The target is large ribosomal subunit protein bL27 from Phytoplasma australiense.

Target sequence: ASKKGAGSTRNGRDSHSKRLGAKLSDGQIAKAGSIIYRQRGTKIYPGFNVGLGGDDTLFAKISGIIKYESKRGNRKKVSVYPQ

Starting antibody Fv, numbered sequentially along each chain (H: marks heavy-chain residues, L: light-chain residues, and target residues have no prefix): VH: EVQLVESGGGLVQPGGSLRLSCAASGFTFSIYKMNWVRQAPGKGLEWVGEIQNKYRGGTTHYAESVKGRFTISRDDSKNSLYLQMNSLKTEDTAVYYCAREIGGFLSSINSEENKSPWGQGTTVTVSS VL: DIVMTQTPLSLSVTPGQPASISCKSSQSLEVLPDIYDLNWVLQKPGQSPQRLIYEASNRDSGVPDRFSGSGSGTDFTLKISRVEAEDVGVYYCMQDLGDITFGQGTKLEIK

Predicted starting complex, target first:
Amino acid sequence: ASKKGAGSTRNGRDSHSKRLGAKLSDGQIAKAGSIIYRQRGTKIYPGFNVGLGGDDTLFAKISGIIKYESKRGNRKKVSVYPQ
Amino acid sequence: EVQLVESGGGLVQPGGSLRLSCAASGFTFSIYKMNWVRQAPGKGLEWVGEIQNKYRGGTTHYAESVKGRFTISRDDSKNSLYLQMNSLKTEDTAVYYCAREIGGFLSSINSEENKSPWGQGTTVTVSS
Amino acid sequence: DIVMTQTPLSLSVTPGQPASISCKSSQSLEVLPDIYDLNWVLQKPGQSPQRLIYEASNRDSGVPDRFSGSGSGTDFTLKISRVEAEDVGVYYCMQDLGDITFGQGTKLEIK
């Protein structure tokens, strides 16, 4: 059968619609509504002014500067700060 | 252009106090975590502490060697970072640098916001 | 605190020859798959520190391509393919996952 372990599930989702990963980098200016990071599961959480879509896509709620944040065992987050 | 300029260094006796300032320009100061880093004469770099941006609560963290004696603060309306040093010891003798966020991840090359600026440093000498 | 250990602590290199500096961390610096919070900083004589490499392998703007970073997990390397006189100074690795910590520094000198 075509059913596979956890690895094939990840690969299937990854290739289905869009490539995963950062669409905007740390320090970039985002426009409101821009996609910041595509993921399956919450590897990165929404921080300040960032929304989480139904497919775990992270998007900017406002225009501003993107900051990826990771510290001291805290959840990895991405925020958007006004200029 | 992005600049950080430290000031307030000088000669002080053990047990004394001193306040360092760092004036920032050329970037949106209020959104950055800021750091103090020092370098004793002939020694390596030592992190002193950090202060987070106001949106993340302005929280501070300090190296164990300075905890309880040093206080970091910021005034976003003046684009300024401060280091209040109390109960100074001879081992606090160093050049003190302010630095915008030094590390990070998922950064874009050539972005002004991806730079890691340091100031020129200000010298603190603690001796009798 | 994450302890950062550099070797060697001192290098003396003939101009035009390669140099290599190792940095080992007491715990993994991985923040996301294949992304590491490992930075290389150079302090030239009489100057403020400047970052050369971020995320283990990315050169900052204006850094010559003779500098390259590599590594993963806890083991990282900075290489200079052809050392030049302007490369003299002290090289530090550093991390910002927890409280910032630096390696001890590696002094690079010209023979």

Nothing here comes from a measurement; every structure and outcome is a computed prediction.

## Mutant 1

Q: H:Glu113 rests against Gly27, L:Leu32 against Tyr37, Ile44 and Lys76, and L:Leu97 shares a backbone hydrogen bond with Arg72. H:Gly103 has no lasting contact. How does a mutant with H:G103S, H:E113Y, L:L32F and L:L97T compare with the start?

A: Its predicted affinity matches closely, so the start remains the working design. H:Tyr113 adds Ile29, Ile65 and a hydrogen bond to Gln83, L:Phe32 adds Lys43, and L:Thr97 bonds further to Arg72. Losses elsewhere, including the hold of H:His61 on Arg72, may offset these gains.

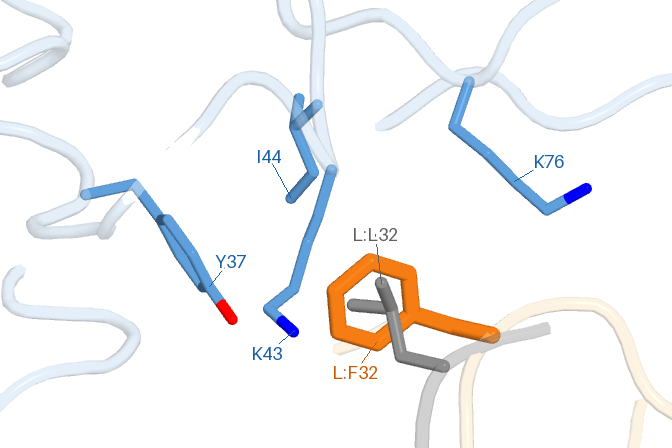
L:L32F beside Tyr37, Lys43, Ile44 and Lys76, with the old side chain gray, the new one orange and target residues blue. In every panel, a dashed line is a polar contact in that particular model; a bond that most other predictions lack is treated as absent in the text.

## Mutant 2

Q: L:Pro33, in CDR-L1, has no regular partner on the target. Would the antibody bind better or worse with L:P33E alongside H:G103S, H:E113Y and L:L32F?

A: Slightly better, by prediction, and all four changes enter the working design. L:Glu33 forms a salt bridge with Lys43, which L:Phe32 also reaches, while H:Tyr113 lies against Gly27 and Ile65. Pairing an acid with the lysine plausibly helps, though this mutant does not isolate that change.

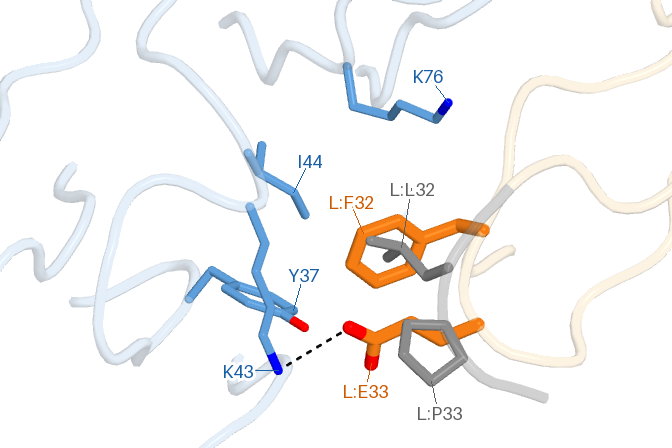
L:L32F and L:P33E with Tyr37, Lys43, Ile44 and Lys76.

## Mutant 3

Q: L:Leu97, in CDR-L3, now only grazes Lys71 and Arg72. Would L:L97N help or hurt the interaction?

A: Neither, really, in the model, and the change is dropped. L:Asn97 makes a backbone hydrogen bond to Arg72, but H:Glu50 loses its salt bridge to that arginine. The leucine side chain seems to contribute little.

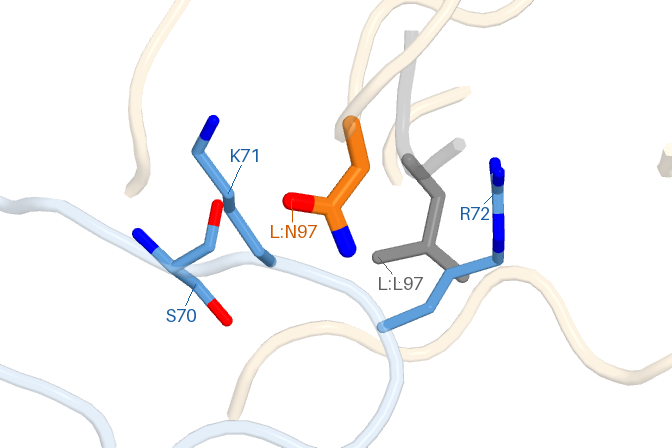
L:L97N near Ser70, Lys71 and Arg72.

## Mutant 4

Q: H:Ser108 pairs backbones with Asp26, L:Glu33 bridges to Lys43, and L:Leu97 and L:Gly98 both brush Arg72. How does a mutant with H:S108R, L:E33Y, L:L97D and L:G98D compare with the working design?

A: It falls short in predicted affinity and is set aside. The antibody sits differently, with H:Arg108 bridging to Asp26 and L:Asp98 to Lys71. L:Tyr33 loses hold of the target, and L:Asp97 bonds to Ser70 but lies near the similarly charged Glu69. The lost Lys43 pairing may matter, but the shift obscures individual effects.

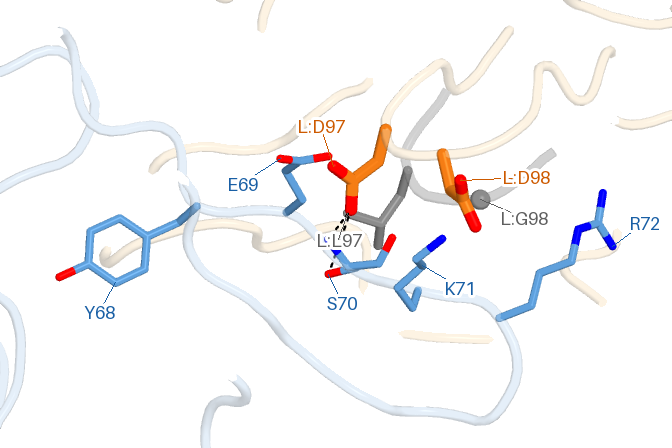
L:L97D and L:G98D along Tyr68 to Arg72, with the old binder overlaid on the new pose.

## Mutant 5

Q: H:Leu106, in CDR-H3, nestles against Tyr37 and Tyr68 and pairs backbones with Asp26. L:Asp99 forms a salt bridge with Arg72. Would binding be better or worse after H:L106S and L:D99E?

A: Far worse, by prediction, and neither is kept. No reliable bound arrangement emerges, so there are no new contacts to read. Small, polar serine probably cannot replace leucine against the aromatic rings, although the longer acid may also fit poorly.

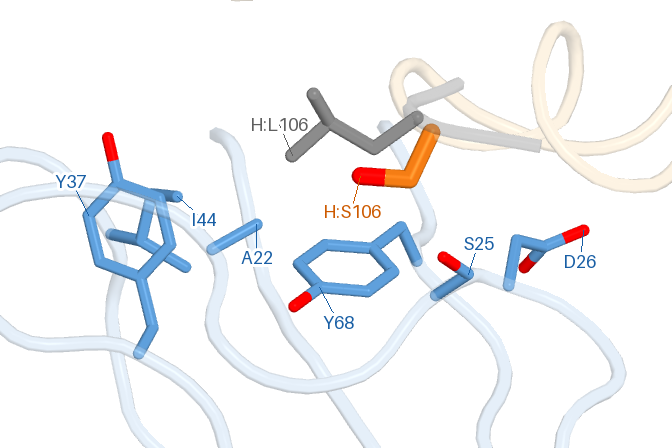
H:L106S among Ala22, Asp26, Tyr37, Ile44 and Tyr68.

## Mutant 6

Q: H:Ser108, in CDR-H3, meets Asp26 backbone to backbone. Would H:S108H help or hurt?

A: Neither, as computed, so serine stays. Histidine keeps the backbone bond, hydrogen-bonds to Ser25 and touches Gly27 and Gln28. However, H:Ser111 leaves Gly27 and H:Tyr113 leaves Ile65, so the loop appears to trade some contacts for others.

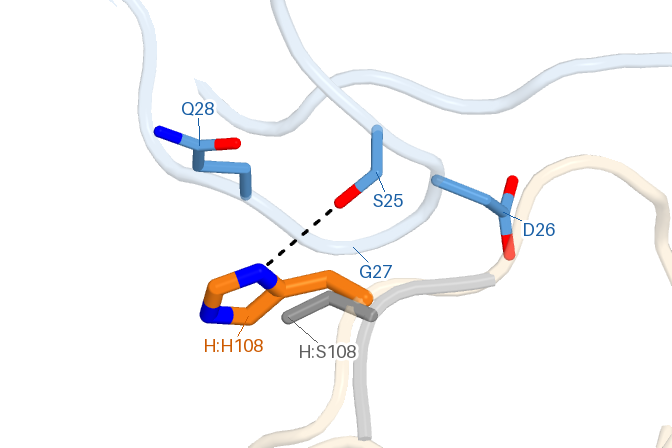
H:S108H beside Ser25, Asp26, Gly27 and Gln28.

## Mutant 7

Q: H:Phe105, in CDR-H3, spans Ile44, Tyr68, Glu69, Ser70 and Lys76, while L:Gly98 hardly reaches Arg72. How does a mutant with H:F105L and L:G98D compare with the working design?

A: Its modelled affinity falls short, and it is discarded. H:Leu105 retains only Tyr68. L:Asp98 gains a salt bridge to Arg72 as H:Glu50 loses its own. Leucine probably covers this broad patch less well than a ring does, though replacing the glycine could also cost something.

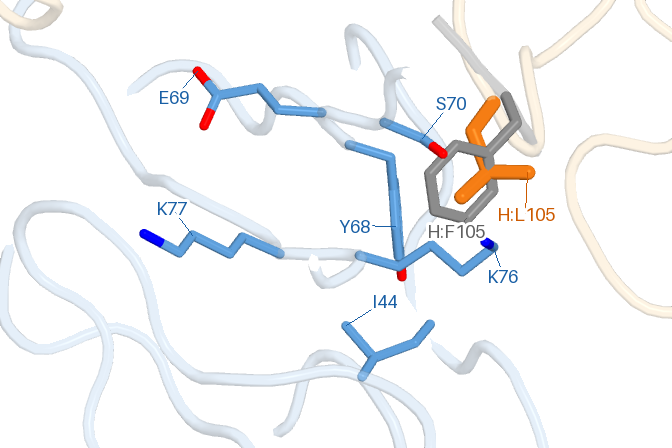
H:F105L with Ile44, Tyr68, Glu69, Ser70, Lys76 and Lys77.

## Mutant 8

Q: H:Arg56, in CDR-H2, lies against Glu69 and forms a salt bridge with it. Would the antibody bind better or worse after H:R56Q?

A: Better, according to the prediction, and the change joins the working design. H:Gln56 hydrogen-bonds to Lys77 and Tyr81. With target lysines nearby, a neutral amide that both donates and accepts hydrogen bonds may suit this site better than a positive charge.

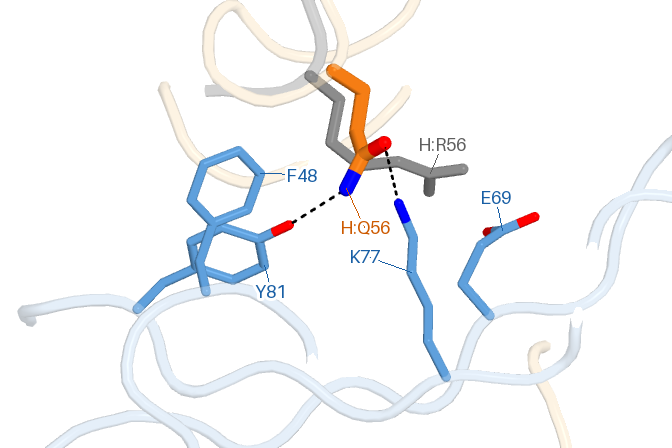
H:R56Q with Phe48, Glu69, Lys77 and Tyr81.

## Mutant 9

Q: H:Ile31, in CDR-H1, touches Ile65 and Tyr81, and L:Phe32 touches Tyr37, Lys43 and Ile44. Would H:I31L with L:F32L help or hurt?

A: Hurt, in the model, so both are dropped. The leucines keep the same partners, so their own contacts do not explain the result. Elsewhere H:Tyr55 loses Phe48, H:Gln56 loses Lys77 and H:Phe105 loses Ile44, suggesting that the altered shapes disturb the wider fit.

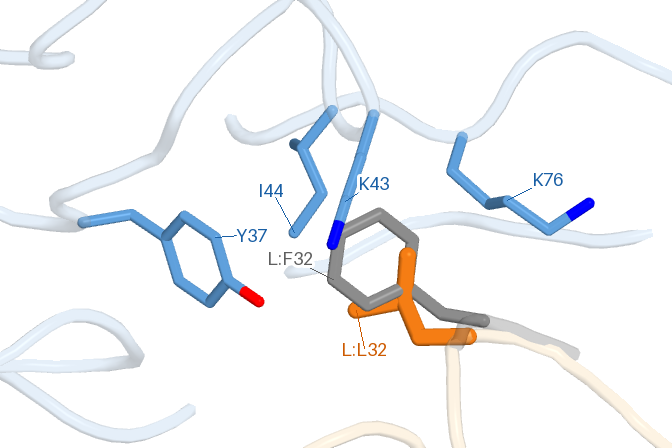
L:F32L with Tyr37, Lys43, Ile44 and Lys76, the old binder overlaid on the new pose.

## Mutant 10

Q: H:Lys33 sits near the similarly charged Lys71, H:Gln56 bonds to Lys77 and Tyr81, and L:Leu97 pairs backbones with Arg72. H:Ile102 has no lasting contact. How does a mutant with H:K33Y, H:Q56G, H:I102M and L:L97T compare?

A: It probably falls short in predicted affinity, and the working design stands. H:Tyr33 rests on Lys71 and L:Thr97 keeps the backbone bond, but neither H:Gly56 nor H:Met102 engages the target. Losing glutamine's hydrogen bonds may outweigh any relief of charge repulsion.

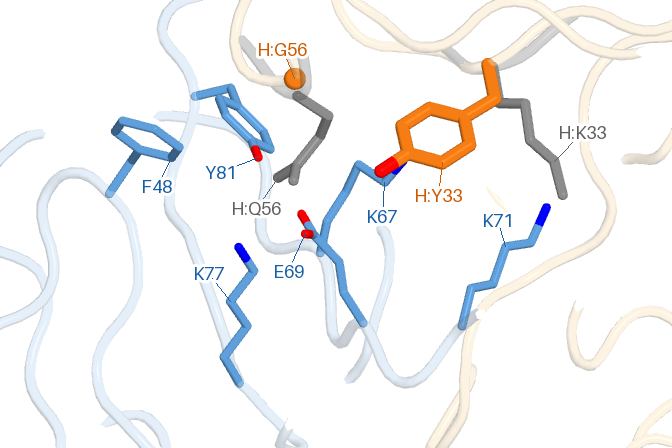
H:Q56G and H:K33Y with Phe48, Lys67, Glu69, Lys71, Lys77 and Tyr81.

## Mutant 11

Q: Neither H:Ile102 nor H:Glu112, both in CDR-H3, touches the target consistently. Would binding be better or worse after H:I102M and H:E112P?

A: Slightly better, as computed, and both enter the working design. The new residues also lack lasting contacts, so the interface offers no direct explanation. Proline might stiffen the loop in a useful shape, but the effects of the two changes cannot be separated.

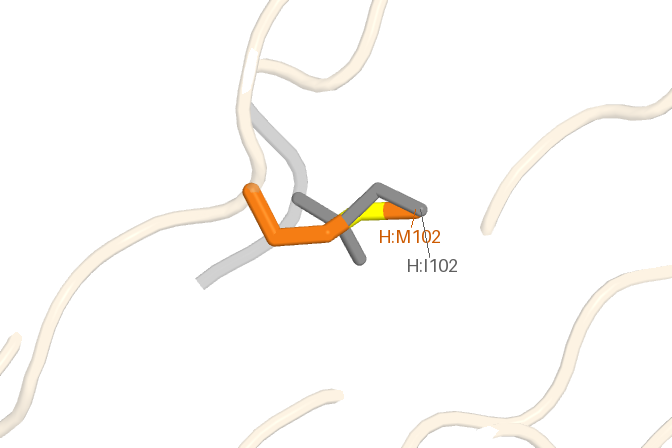
H:I102M, with no target residue near enough to draw.

## Mutant 12

Q: H:Ser108 now only skims Ser25 and Asp26. Would H:S108H help or hurt in this setting?

A: Neither, really; predicted binding is similar and serine again stays. Histidine settles against Ser25, where extra bulk seems tolerated but unrewarded.

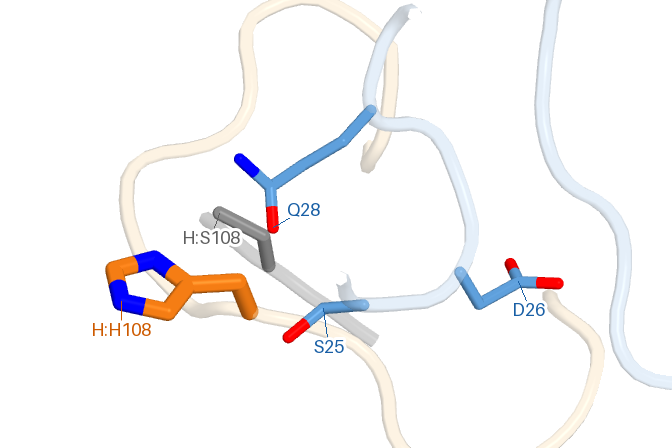
H:S108H near Ser25, Asp26 and Gln28.

## Mutant 13

Q: H:Gln56 now bonds to Glu69 and Tyr81, and H:Leu106 touches Ala22, Tyr37 and Tyr68. L:Val31 has a backbone bond to Lys76, and L:Phe32 covers Tyr37, Lys43 and Ile44. How does a mutant with H:Q56H, H:L106F, L:V31H and L:F32Y compare?

A: Its expected affinity falls short, and nothing is kept. H:His56 gains Phe48 and Lys71, and H:Phe106 retains leucine's partners. L:His31 moves to Asn74 and Arg75, L:Tyr32 leaves Tyr37 and Ile44, and H:His61 releases Arg72. The shift of CDR-L1 off its hydrophobic patch is one plausible cause.

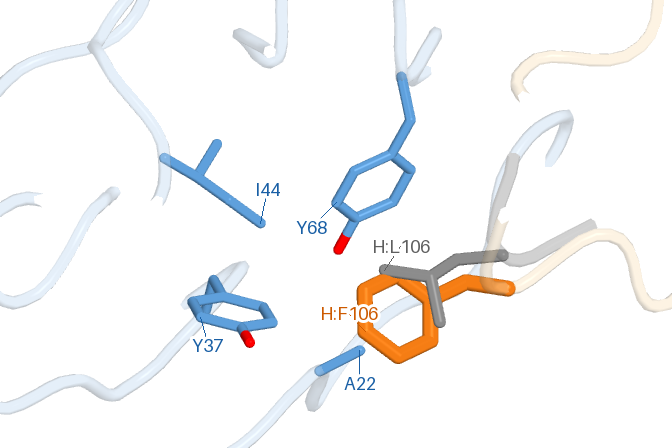
H:L106F with Ala22, Tyr37, Ile44 and Tyr68.

## Mutant 14

Q: H:Gln56 hydrogen-bonds to Glu69 and Tyr81, and L:Leu97 to the Arg72 backbone. Would the antibody bind better or worse after H:Q56G and L:L97T?

A: Worse, the prediction says, so both are dropped. H:Gly56 merely brushes Phe48, while L:Thr97 adds a hydrogen bond to Arg72. Since the threonine appears in mutant 1 without net harm, the missing glutamine is the likelier cause.

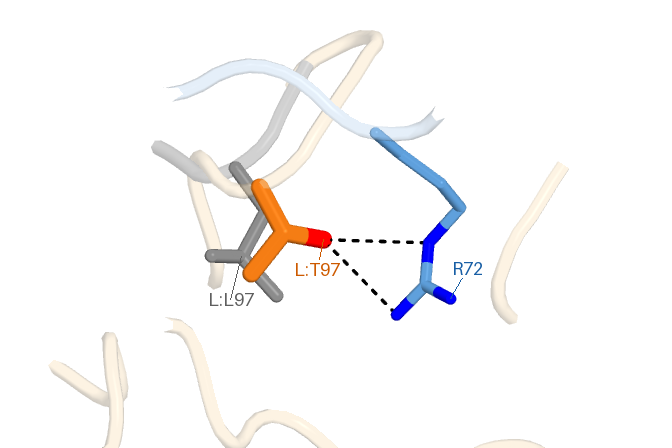
L:L97T beside Arg72.

## Mutant 15

Q: H:Phe105 and H:Leu106 together cover the patch around Tyr37, Ile44 and Tyr68. L:Glu33 bridges to Lys43, and L:Asp99 to Arg72. Would H:F105G, H:L106S, L:E33P and L:D99E help or hurt?

A: Hurt, by a large predicted margin, and the working design stands. The model finds no convincing way to seat the antibody. Stripping both hydrophobic side chains from CDR-H3 probably removes the core of the interface, and the light-chain changes may add to the loss.

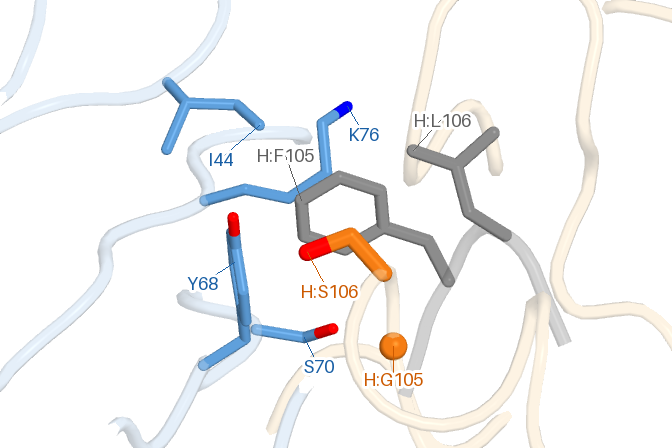
H:L106S and H:F105G with Ile44, Tyr68, Ser70 and Lys76, the old binder overlaid on the new pose.

## Mutant 16

Q: L:Leu97 holds Arg72 through its backbone. How does L:L97D alone compare with the working design?

A: It matches closely in predicted affinity and is not adopted. Aspartate hydrogen-bonds to Ser70 and the backbones of Lys71 and Arg72, perhaps balanced by H:Glu50 losing Arg72 and H:Gln56 losing Glu69. This suggests that the aspartate alone does not account for mutant 4.

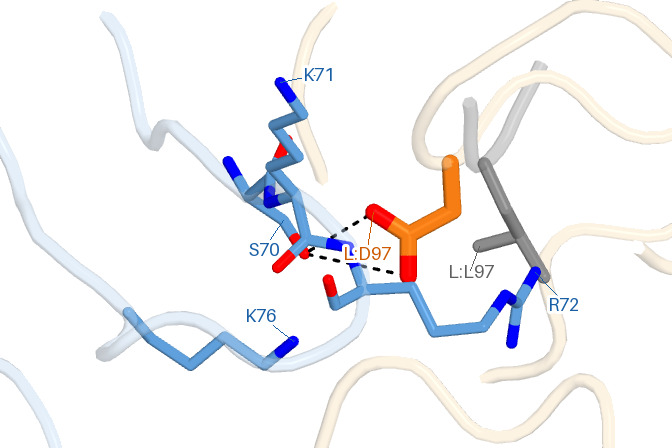
L:L97D with Ser70, Lys71, Arg72 and Lys76.

## Mutant 17

Q: H:Glu101, in CDR-H3, forms a salt bridge with Lys67, and L:Leu97 pairs backbones with Arg72. Would binding be better or worse after H:E101Y and L:L97T?

A: Neither; it is expected to be similar, and the working design stays. H:Tyr101 finds no regular partner, but H:Met102 now leans on Lys67 and L:Thr97 adds a bond to Arg72. The salt bridge seems either dispensable or compensated.

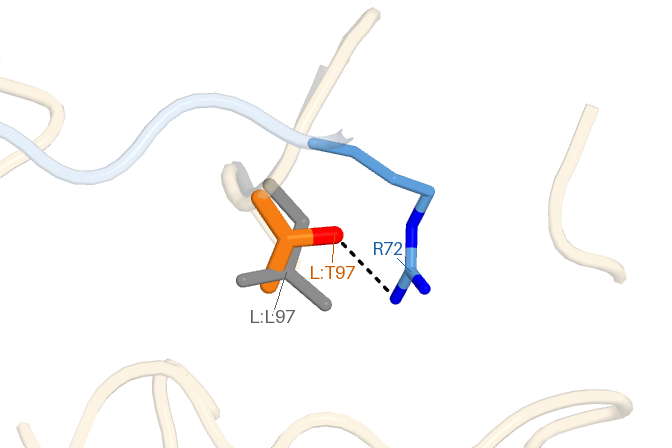
L:L97T next to Arg72.

## Mutant 18

Q: H:Thr28, in CDR-H1, rests against Gln83 at the target's C-terminus. Would H:T28R help or hurt?

A: Hurt, by prediction, so threonine stays. Arginine hydrogen-bonds to the backbones of Pro82 and Gln83, but H:Tyr113 loses its bond to Gln83 and H:Glu101 its bridge to Lys67. The long, positive side chain may unsettle the fit against an already basic target.

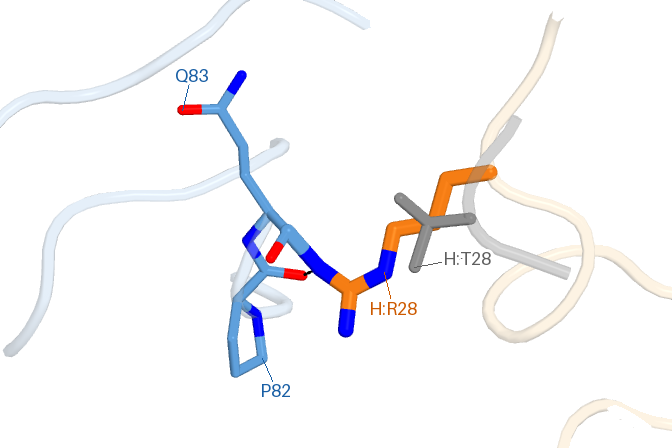
H:T28R beside Pro82 and Gln83.

## What the predictions favor

The best design overall is mutant 11: VH: EVQLVESGGGLVQPGGSLRLSCAASGFTFSIYKMNWVRQAPGKGLEWVGEIQNKYQGGTTHYAESVKGRFTISRDDSKNSLYLQMNSLKTEDTAVYYCAREMSGFLSSINSPYNKSPWGQGTTVTVSS VL: DIVMTQTPLSLSVTPGQPASISCKSSQSLEVFEDIYDLNWVLQKPGQSPQRLIYEASNRDSGVPDRFSGSGSGTDFTLKISRVEAEDVGVYYCMQDLGDITFGQGTKLEIK

It carries H:R56Q, H:I102M, H:G103S, H:E112P, H:E113Y, L:L32F and L:P33E. It is predicted to bind far better than the start, although its modelled interface is only moderately certain.

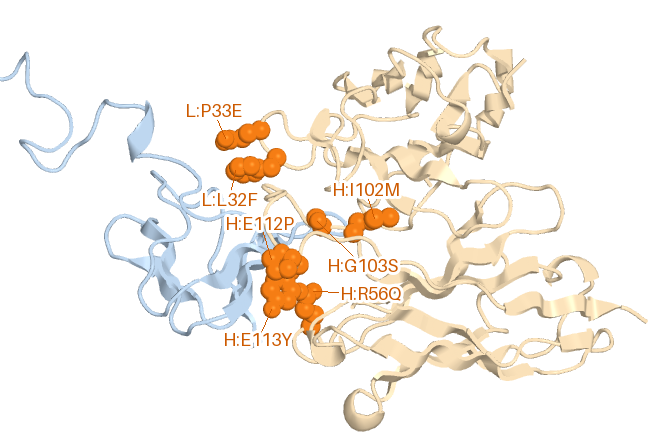
The whole final complex, with the target pale blue, the binder pale orange and side chains that differ from the start as orange spheres.

The predictions favor large hydrophobic side chains over Tyr37, Ile44 and Tyr68, supplied by H:Phe105, H:Leu106 and L:Phe32. A second patch, around Phe48, Ile65 and Tyr81, is covered by H:Ile31, H:Tyr55 and H:Tyr113.

Around these patches, the favored design meets basic residues with acids: L:Glu33 for Lys43, L:Asp96 for Lys71, and H:Glu50 and L:Asp99 for Arg72. At H:56, neutral, hydrogen-bonding glutamine gives the only gain traced to a single change. H:Met102 and H:Pro112 are slightly favored as a pair, while H:108 and L:97 accept some substitutions without benefit.

The predictions argue most strongly against serine at H:106 combined with glutamate at L:99. Mutants that shrink H:Phe105, replace L:Phe32, or put glycine at H:56 or aspartate at L:98 also fare worse, though always alongside other changes. Arginine is disfavored at H:28 and H:56. Added contacts often displace existing ones, so the favored binder keeps its hydrophobic cover intact and fits its polar groups around it.